Mutating a nanobody against a PemK/MazF family toxin

The target is a type II toxin-antitoxin system PemK/MazF family toxin from Methanomicrobiales: MCGRSTHTEGWRMTEPAQGSIILVDFSYSNQSQSKVRPALVVSNSRYNRISRDVIVMKITSRKPKMMAVGLTNADLSTGSLDHSSFVQADGIYALEKDLICDTIGIVNAAKMREIQNLVSELFSPDSE

The starting nanobody (VHH) is: QVQLVESGGGLVQAGGSLRLSCTASGYISSLYILAWYRQAPGKERELVAAILYSGGTKYADSVKGRFTISRDNTKNTVSLQMDSLKPEDTAVYYCNALKAGYDDYPPEEFWGQGTQVTVSS

Predicted starting complex, target first:
Amino acid sequence: MCGRSTHTEGWRMTEPAQGSIILVDFSYSNQSQSKVRPALVVSNSRYNRISRDVIVMKITSRKPKMMAVGLTNADLSTGSLDHSSFVQADGIYALEKDLICDTIGIVNAAKMREIQNLVSELFSPDSE
Amino acid sequence: QVQLVESGGGLVQAGGSLRLSCTASGYISSLYILAWYRQAPGKERELVAAILYSGGTKYADSVKGRFTISRDNTKNTVSLQMDSLKPEDTAVYYCNALKAGYDDYPPEEFWGQGTQVTVSS
Repeated sequence: MCGRSTHTEGWRMTEPAQGSIILVDFSYSNQSQSKVRPALVVSNSRYNRISRDVIVMKITSRKPKMMAVGLTNADLSTGSLDHSSFVQADGIYALEKDLICDTIGIVNAAKMREIQNLVSELFSPDSE
Repeated sequence: QVQLVESGGGLVQAGGSLRLSCTASGYISSLYILAWYRQAPGKERELVAAILYSGGTKYADSVKGRFTISRDNTKNTVSLQMDSLKPEDTAVYYCNALKAGYDDYPPEEFWGQGTQVTVSS
């Protein structure tokens, strides 16, 4: 549970939708401290339904050197963040669903398209 | 920096009800997980209830079915409705806010000063 307990029944979460901002609990210590941080779900609903993981991008408060996408509360359909943030579009990783403890917002379609365009460029083939 | 102020504590007879409220001085965004803890004399502080931004809740076994946590994100408040109170619920109750961290910043935790709840038989 998002930094509250290491030994009780966990929160039960439905699988998150693409565009969800989630809280992730990286509690690997035995007891006292956990790391709770936001991330953006970028995998689509088909993947999210069949996989035990979701694919996410890192959300940071500092501006990454490159592949940074600004994220403000105006970009959210629901929820709020304290300050302007950045999605690190090359900070992609698979995350076990069991580590998700809350859904705290949803990014709007326009911002999600901006992110997708950057990822598509990142993975574009080297030309010859 | 968030400051938390509890209210609603007091003396109540067993079987009675009490509602605790906690108001934050600053804006409470979706990054905050809110909770109530309590500490009885000679005991360690224990989690009573927690509530997620999405509305998900968790309760200590000793209060389940009797206490209800709620949050009002527009008023920056978290409340604890305590029904069917027992003498063993006597404690100082603390409001707690846990702010999710970023990269190099660990999660931040904020505490109120506490409010006394005394349940007499």

The site combines toxin strands around Val36, Ile59 and Asp102 to Ile104 with a loop running from Gly79 to Ser85. The nanobody's CDR1 lies along that loop, CDR2 meets toxin Trp11 and Asp102, and CDR3 reaches from toxin Val36 across to Ser61. Numbering is sequential along each chain, with no antibody scheme. All structures and outcomes here are computed rather than measured, with each mutation's effect inferred from how a structure prediction model scores the interface.

1. L98P and Y102Q, both in CDR3, rank far worse than the start and are dropped. Leu98 originally rests against toxin Arg4, while Tyr102 sits among toxin Pro38, Ile59, Thr60 and Ser61 and hydrogen bonds to Ser85. The variant cannot be placed reliably, so its contacts are unknown. Proline may distort the base of the loop, and glutamine offers much less packing surface than a ring.

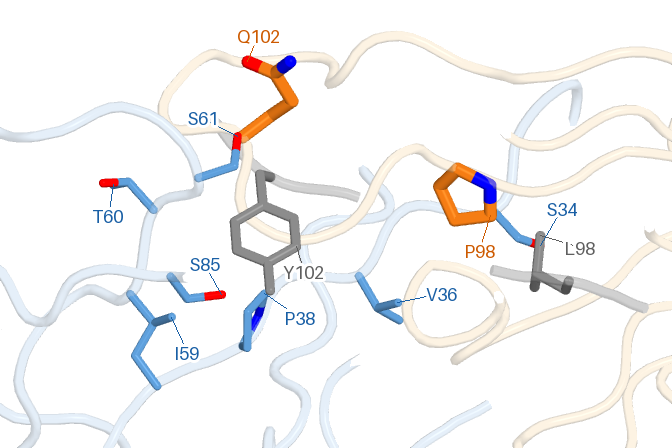
Y102Q and L98P near toxin Val36, Pro38, Ile59 and Ser85, with old side chains in gray, new ones in orange and target residues in blue. Throughout, dashed lines are the polar contacts of just the one model drawn; a bond that most other predictions lack is treated as absent in the text.

2. With L31F in CDR1 and D103E in CDR3, the modelled interface improves, making this the best design so far. Leu31 touches toxin Leu81 and Asp82, whereas Phe31 reaches toxin Pro38, Leu81 and Ile104, a nonpolar group well suited to an aromatic ring. The longer Glu103 trades a salt bridge with toxin Lys58 for one with Arg37. Either mutation could account for the gain, and both carry forward.

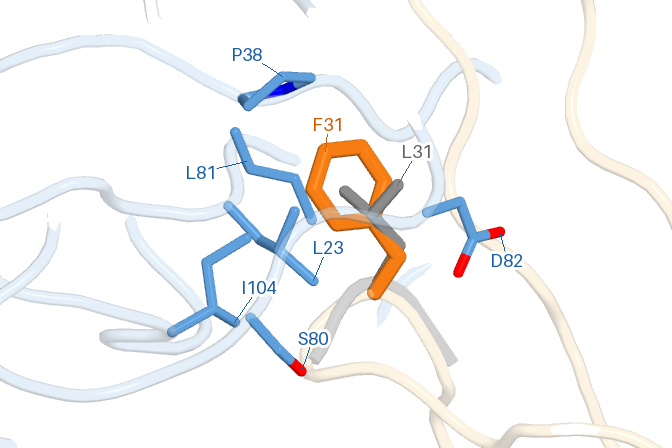
L31F among toxin Leu23, Pro38, Leu81, Asp82 and Ile104.

3. S30T in CDR1 plus L52F in CDR2 is predicted to be very harmful, and neither is kept. Ser30 hydrogen bonds to the backbones of toxin Ser80 and Ile104, but Thr30 only grazes the loop. Phe52 retains the leucine's contacts with toxin Trp11 and Asp102 and adds Met1 and Cys2. The lost hydrogen bonds suggest that threonine's extra methyl fits poorly, though this pair cannot isolate it.

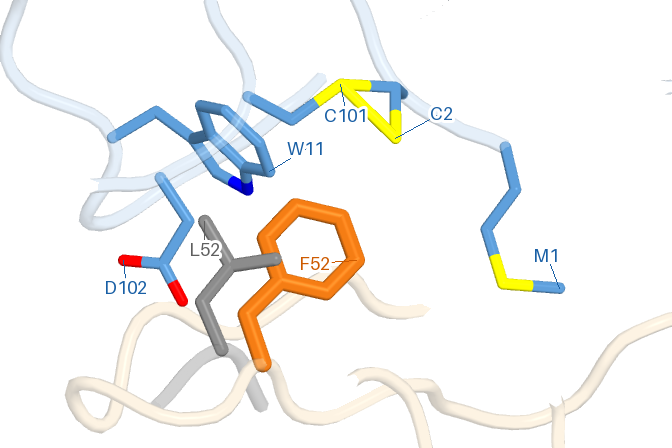
L52F beside toxin Met1, Cys2, Trp11 and Asp102.

4. Y27F in CDR1 and N96S in CDR3 are together inferior by the score, so the round 2 design stays. Phe27 still lies against toxin Ser80 but lacks the hydroxyl that bonded to it. Asn96 hydrogen bonds to toxin Arg4, while the shorter serine finds no steady partner. Each mutation removes a polar link, and either loss may matter.

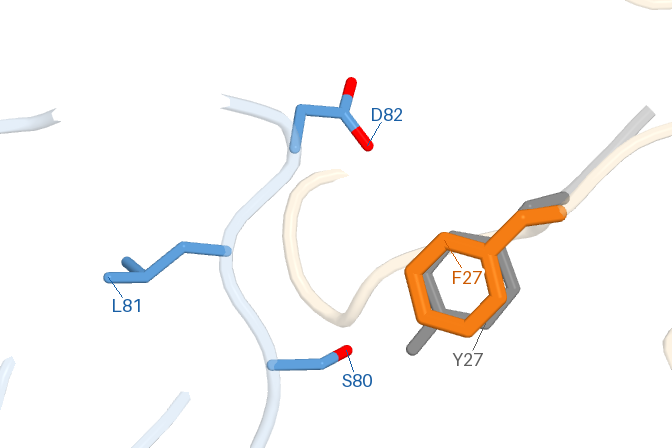
Y27F next to toxin Ser80, Leu81 and Asp82.

5. Under T57M in CDR2 and Y102K in CDR3, the modelled interface deteriorates, and both are discarded. Position 57 only brushes toxin Trp11 with either residue. Lys102 keeps much of the tyrosine's packing and a hydrogen bond to toxin Ser85, but no longer packs against His83 or Ser85. The nanobody also shifts, and its Tyr27 loses toxin Ser80. A flexible, charged chain may fill this spot less well than a ring.

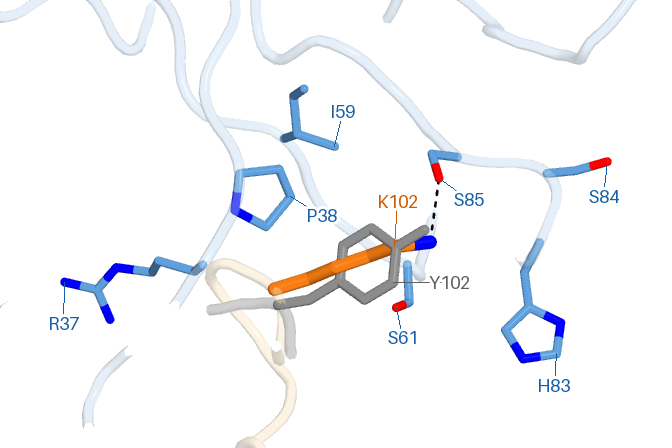
Y102K among toxin Pro38, Ile59, Ser61, His83 and Ser85.

6. I51T in CDR2 with G101Y in CDR3 ranks far worse and is set aside. Ile51 has no steady toxin contact, while Gly101 makes a backbone-to-backbone hydrogen bond with toxin Val36. No trustworthy pose emerges for the variant. Such a close backbone approach may leave no room for a side chain, although replacing Ile51 could also disturb the nanobody's own packing.

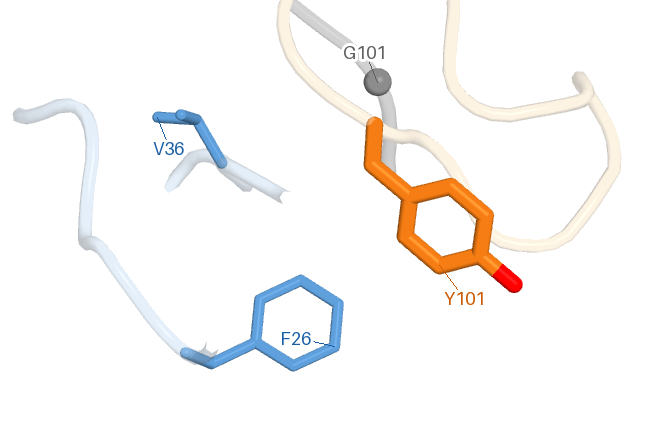
G101Y with toxin Phe26 and Val36.

7. F31H in CDR1 and P107A in CDR3 are predicted to be harmless, ranking about level with the best design so far, which stays in place. As the pose shifts, His31 gives up the phenylalanine's contacts with toxin Pro38 and Ile104, but hydrogen bonds to Ser80 and lies along Ser80 to Asp82. Those polar contacts may offset the lost packing. Position 107 only skims toxin Ser34 and Val36 either way.

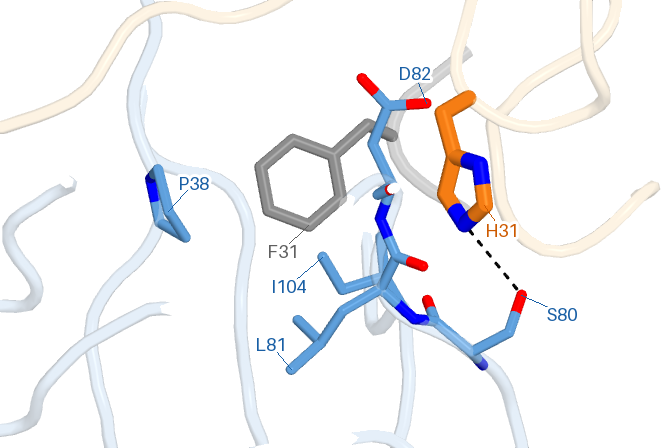
F31H near toxin Pro38, Ser80, Leu81, Asp82 and Ile104.

8. Y32W in CDR1 combined with G101S in CDR3 is far inferior by the score and is not retained. Tyr32 has only marginal contact with toxin Asp82, and the variant has no dependable pose to inspect. As in round 6, the glycine that bonds to toxin Val36 is replaced. Even a small side chain may be unwelcome there, but the bulky tryptophan is another possible cause.

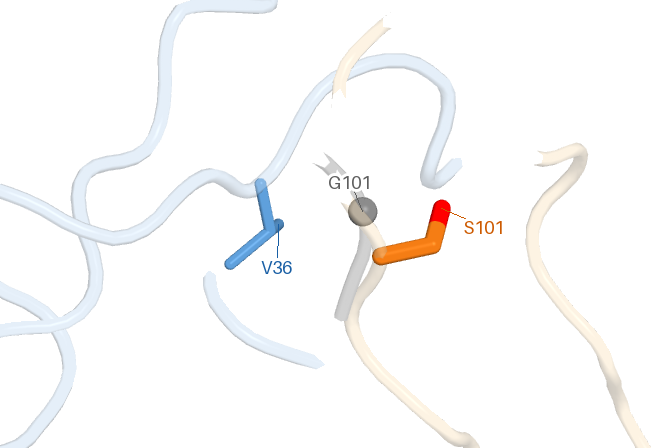
G101S beside toxin Val36.

9. S30G in CDR1 and Y53L in CDR2 make the modelled interface deteriorate sharply, leaving the round 2 design ahead. Glycine removes the hydroxyl that Ser30 offers to the toxin backbone, and leucine replaces a ring lying on toxin Gly79 and Ile104. The variant's placement is too uncertain to read, so blaming either loss is an inference from the old contacts.

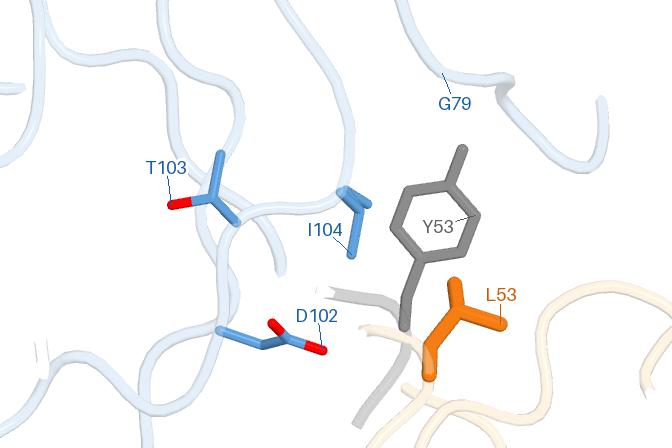
Y53L near toxin Gly79, Asp102, Thr103 and Ile104.

10. Y102W and D104G, both in CDR3, rank better and carry forward in the best design so far. Trp102 keeps the tyrosine's packing on toxin Pro38, Ile59, Thr60, Ser61 and His83 while giving up Ser85. Gly104 loses the aspartate's hydrogen bonds to toxin Ser61 and Arg62. The pose shifts, and nanobody Phe31 now also reaches toxin Leu23. A broader ring, a more flexible loop or both may outweigh the lost bonds.

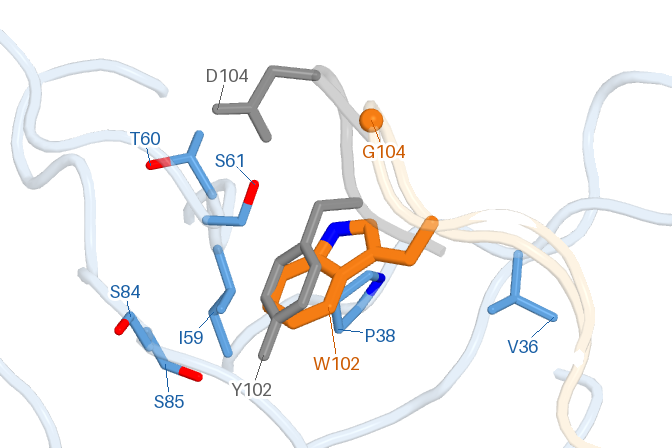
Y102W and D104G with toxin Pro38, Ile59, Thr60, Ser61 and Ser85.

11. The CDR1 pair S29T and F31N is predicted to be strongly harmful and is dropped. In the round 10 design, Ser29 hydrogen bonds to toxin Asp82, and Phe31 contacts toxin Leu23, Pro38, Leu81, Asp82 and Ile104. The variant yields no convincing complex. Histidine is tolerated at position 31 in round 7, so losing the ring seems a likelier problem than polarity alone. Thr29 may also contribute.

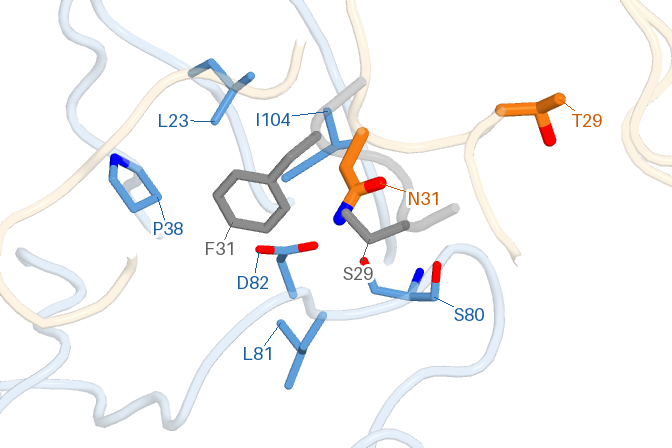
F31N and S29T, overlaid on the earlier design's pose, with toxin Leu23, Pro38, Leu81, Asp82 and Ile104.

12. I51M and S54L, both in CDR2, rank far worse, so the round 10 design stands. Ile51 only grazes toxin Trp11, but Ser54 bonds to toxin Asp102 through both backbone and side chain. The new contacts cannot be read with confidence. Leucine would replace a hydroxyl with hydrocarbon beside a carboxylate, which is a plausible cost.

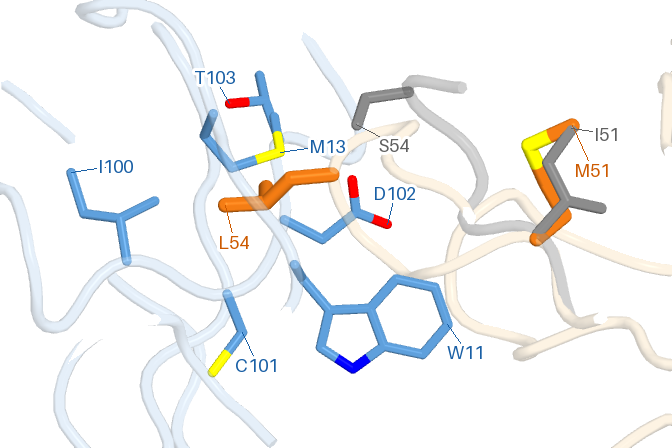
S54L and I51M, overlaid on the earlier design's pose, with toxin Trp11, Met13 and Asp102.

13. With K99N and A100S in CDR3, the modelled interface deteriorates greatly, and neither is kept. Lys99 forms a salt bridge with toxin Asp82 and a hydrogen bond to His83, whereas the short, neutral Asn99 hardly reaches Asp82. Ala100 fits against toxin Ser34, Lys35 and Val36, while Ser100 merely brushes Ser34. The lost charge pair and the lost packing may both count.

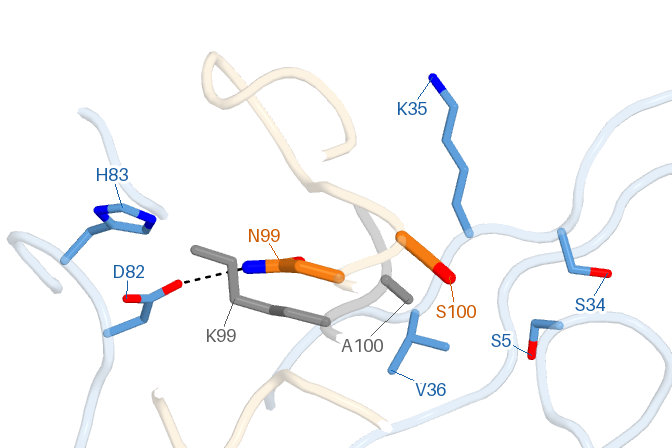
A100S and K99N with toxin Ser34, Lys35, Val36, Asp82 and His83.

14. G104D and Y105H in CDR3 are predicted to be helpful and join the best design so far. Position 104 returns to aspartate, with no steady toxin contact before or after. His105 keeps the tyrosine's packing on toxin Ser61 and His83 and adds a hydrogen bond to Ser61. That bond is the visible candidate for the gain, although Asp104 could act through loop shape or charge.

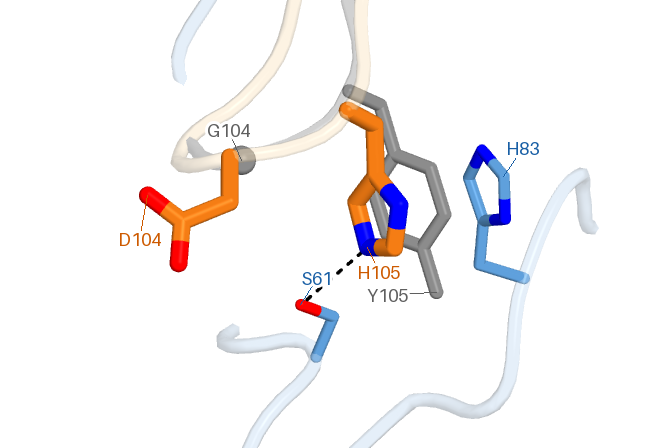
Y105H and G104D beside toxin Ser61 and His83.

15. S29W in CDR1 with E103Q in CDR3 is far inferior by the score and is discarded. Trp29 leans on toxin Leu81 and Asp82 but loses the serine's hydrogen bond to Asp82. Gln103 keeps the glutamate's bonds to toxin Ser61 and touches Thr60, but loses a backbone bond to Lys35. The pose shifts and nanobody Ser30 loses hydrogen bonds too, suggesting that the large tryptophan displaces CDR1.

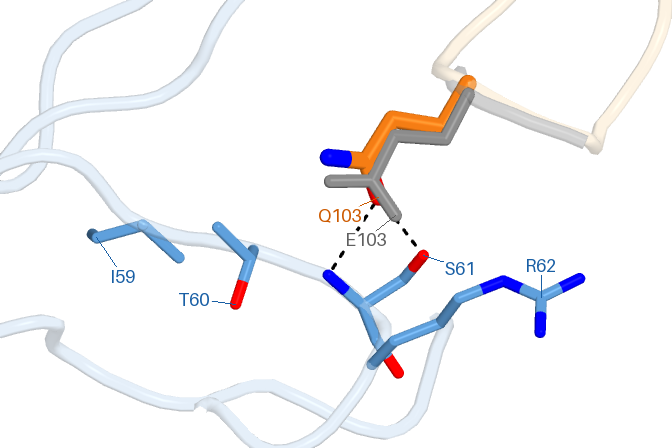
E103Q near toxin Ile59, Thr60, Ser61 and Arg62.

The best design overall comes from round 14 and carries L31F, Y102W, D103E and Y105H. It ranks far better than the start, and its predicted interface is moderately confident.

Its sequence is: QVQLVESGGGLVQAGGSLRLSCTASGYISSFYILAWYRQAPGKERELVAAILYSGGTKYADSVKGRFTISRDNTKNTVSLQMDSLKPEDTAVYYCNALKAGWEDHPPEEFWGQGTQVTVSS

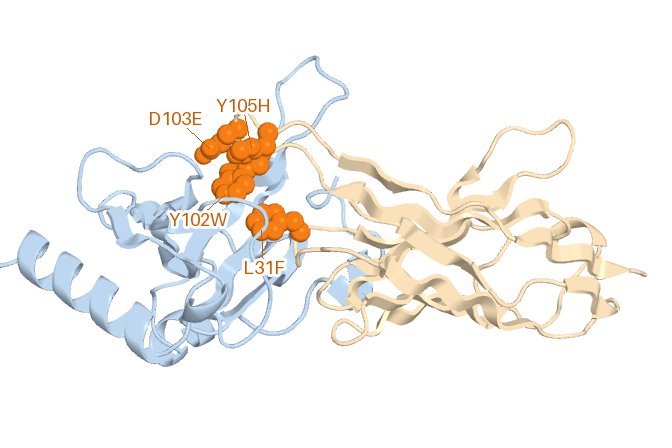
The final complex, with the target in pale blue, the nanobody in pale orange and side chains that differ from the start as orange spheres.

So what does this toxin want from a binder? Every round changes two residues, so individual preferences remain inferences. In CDR1 and CDR2, the predictions favor small hydrogen bonding side chains: Ser29 facing toxin Asp82, Ser30 facing the backbones of toxin Ser80 and Ile104, and Ser54 facing toxin Asp102. They also favor tyrosines at 27 and 53 and a ring at 31, where phenylalanine covers the toxin's patch of Leu23, Pro38, Leu81 and Ile104.

In CDR3, they favor a positive Lys99 opposite toxin Asp82, and compact Ala100 and Gly101 against toxin Val36. A large aromatic at 102 lies over toxin Pro38 and Ile59, while nanobody Glu103 and His105 supply polar partners for toxin Ser61. The predictions argue against adding bulk at the three serines or Gly101, removing the rings at 31, 53 or 102, neutralizing Lys99, or placing proline at 98.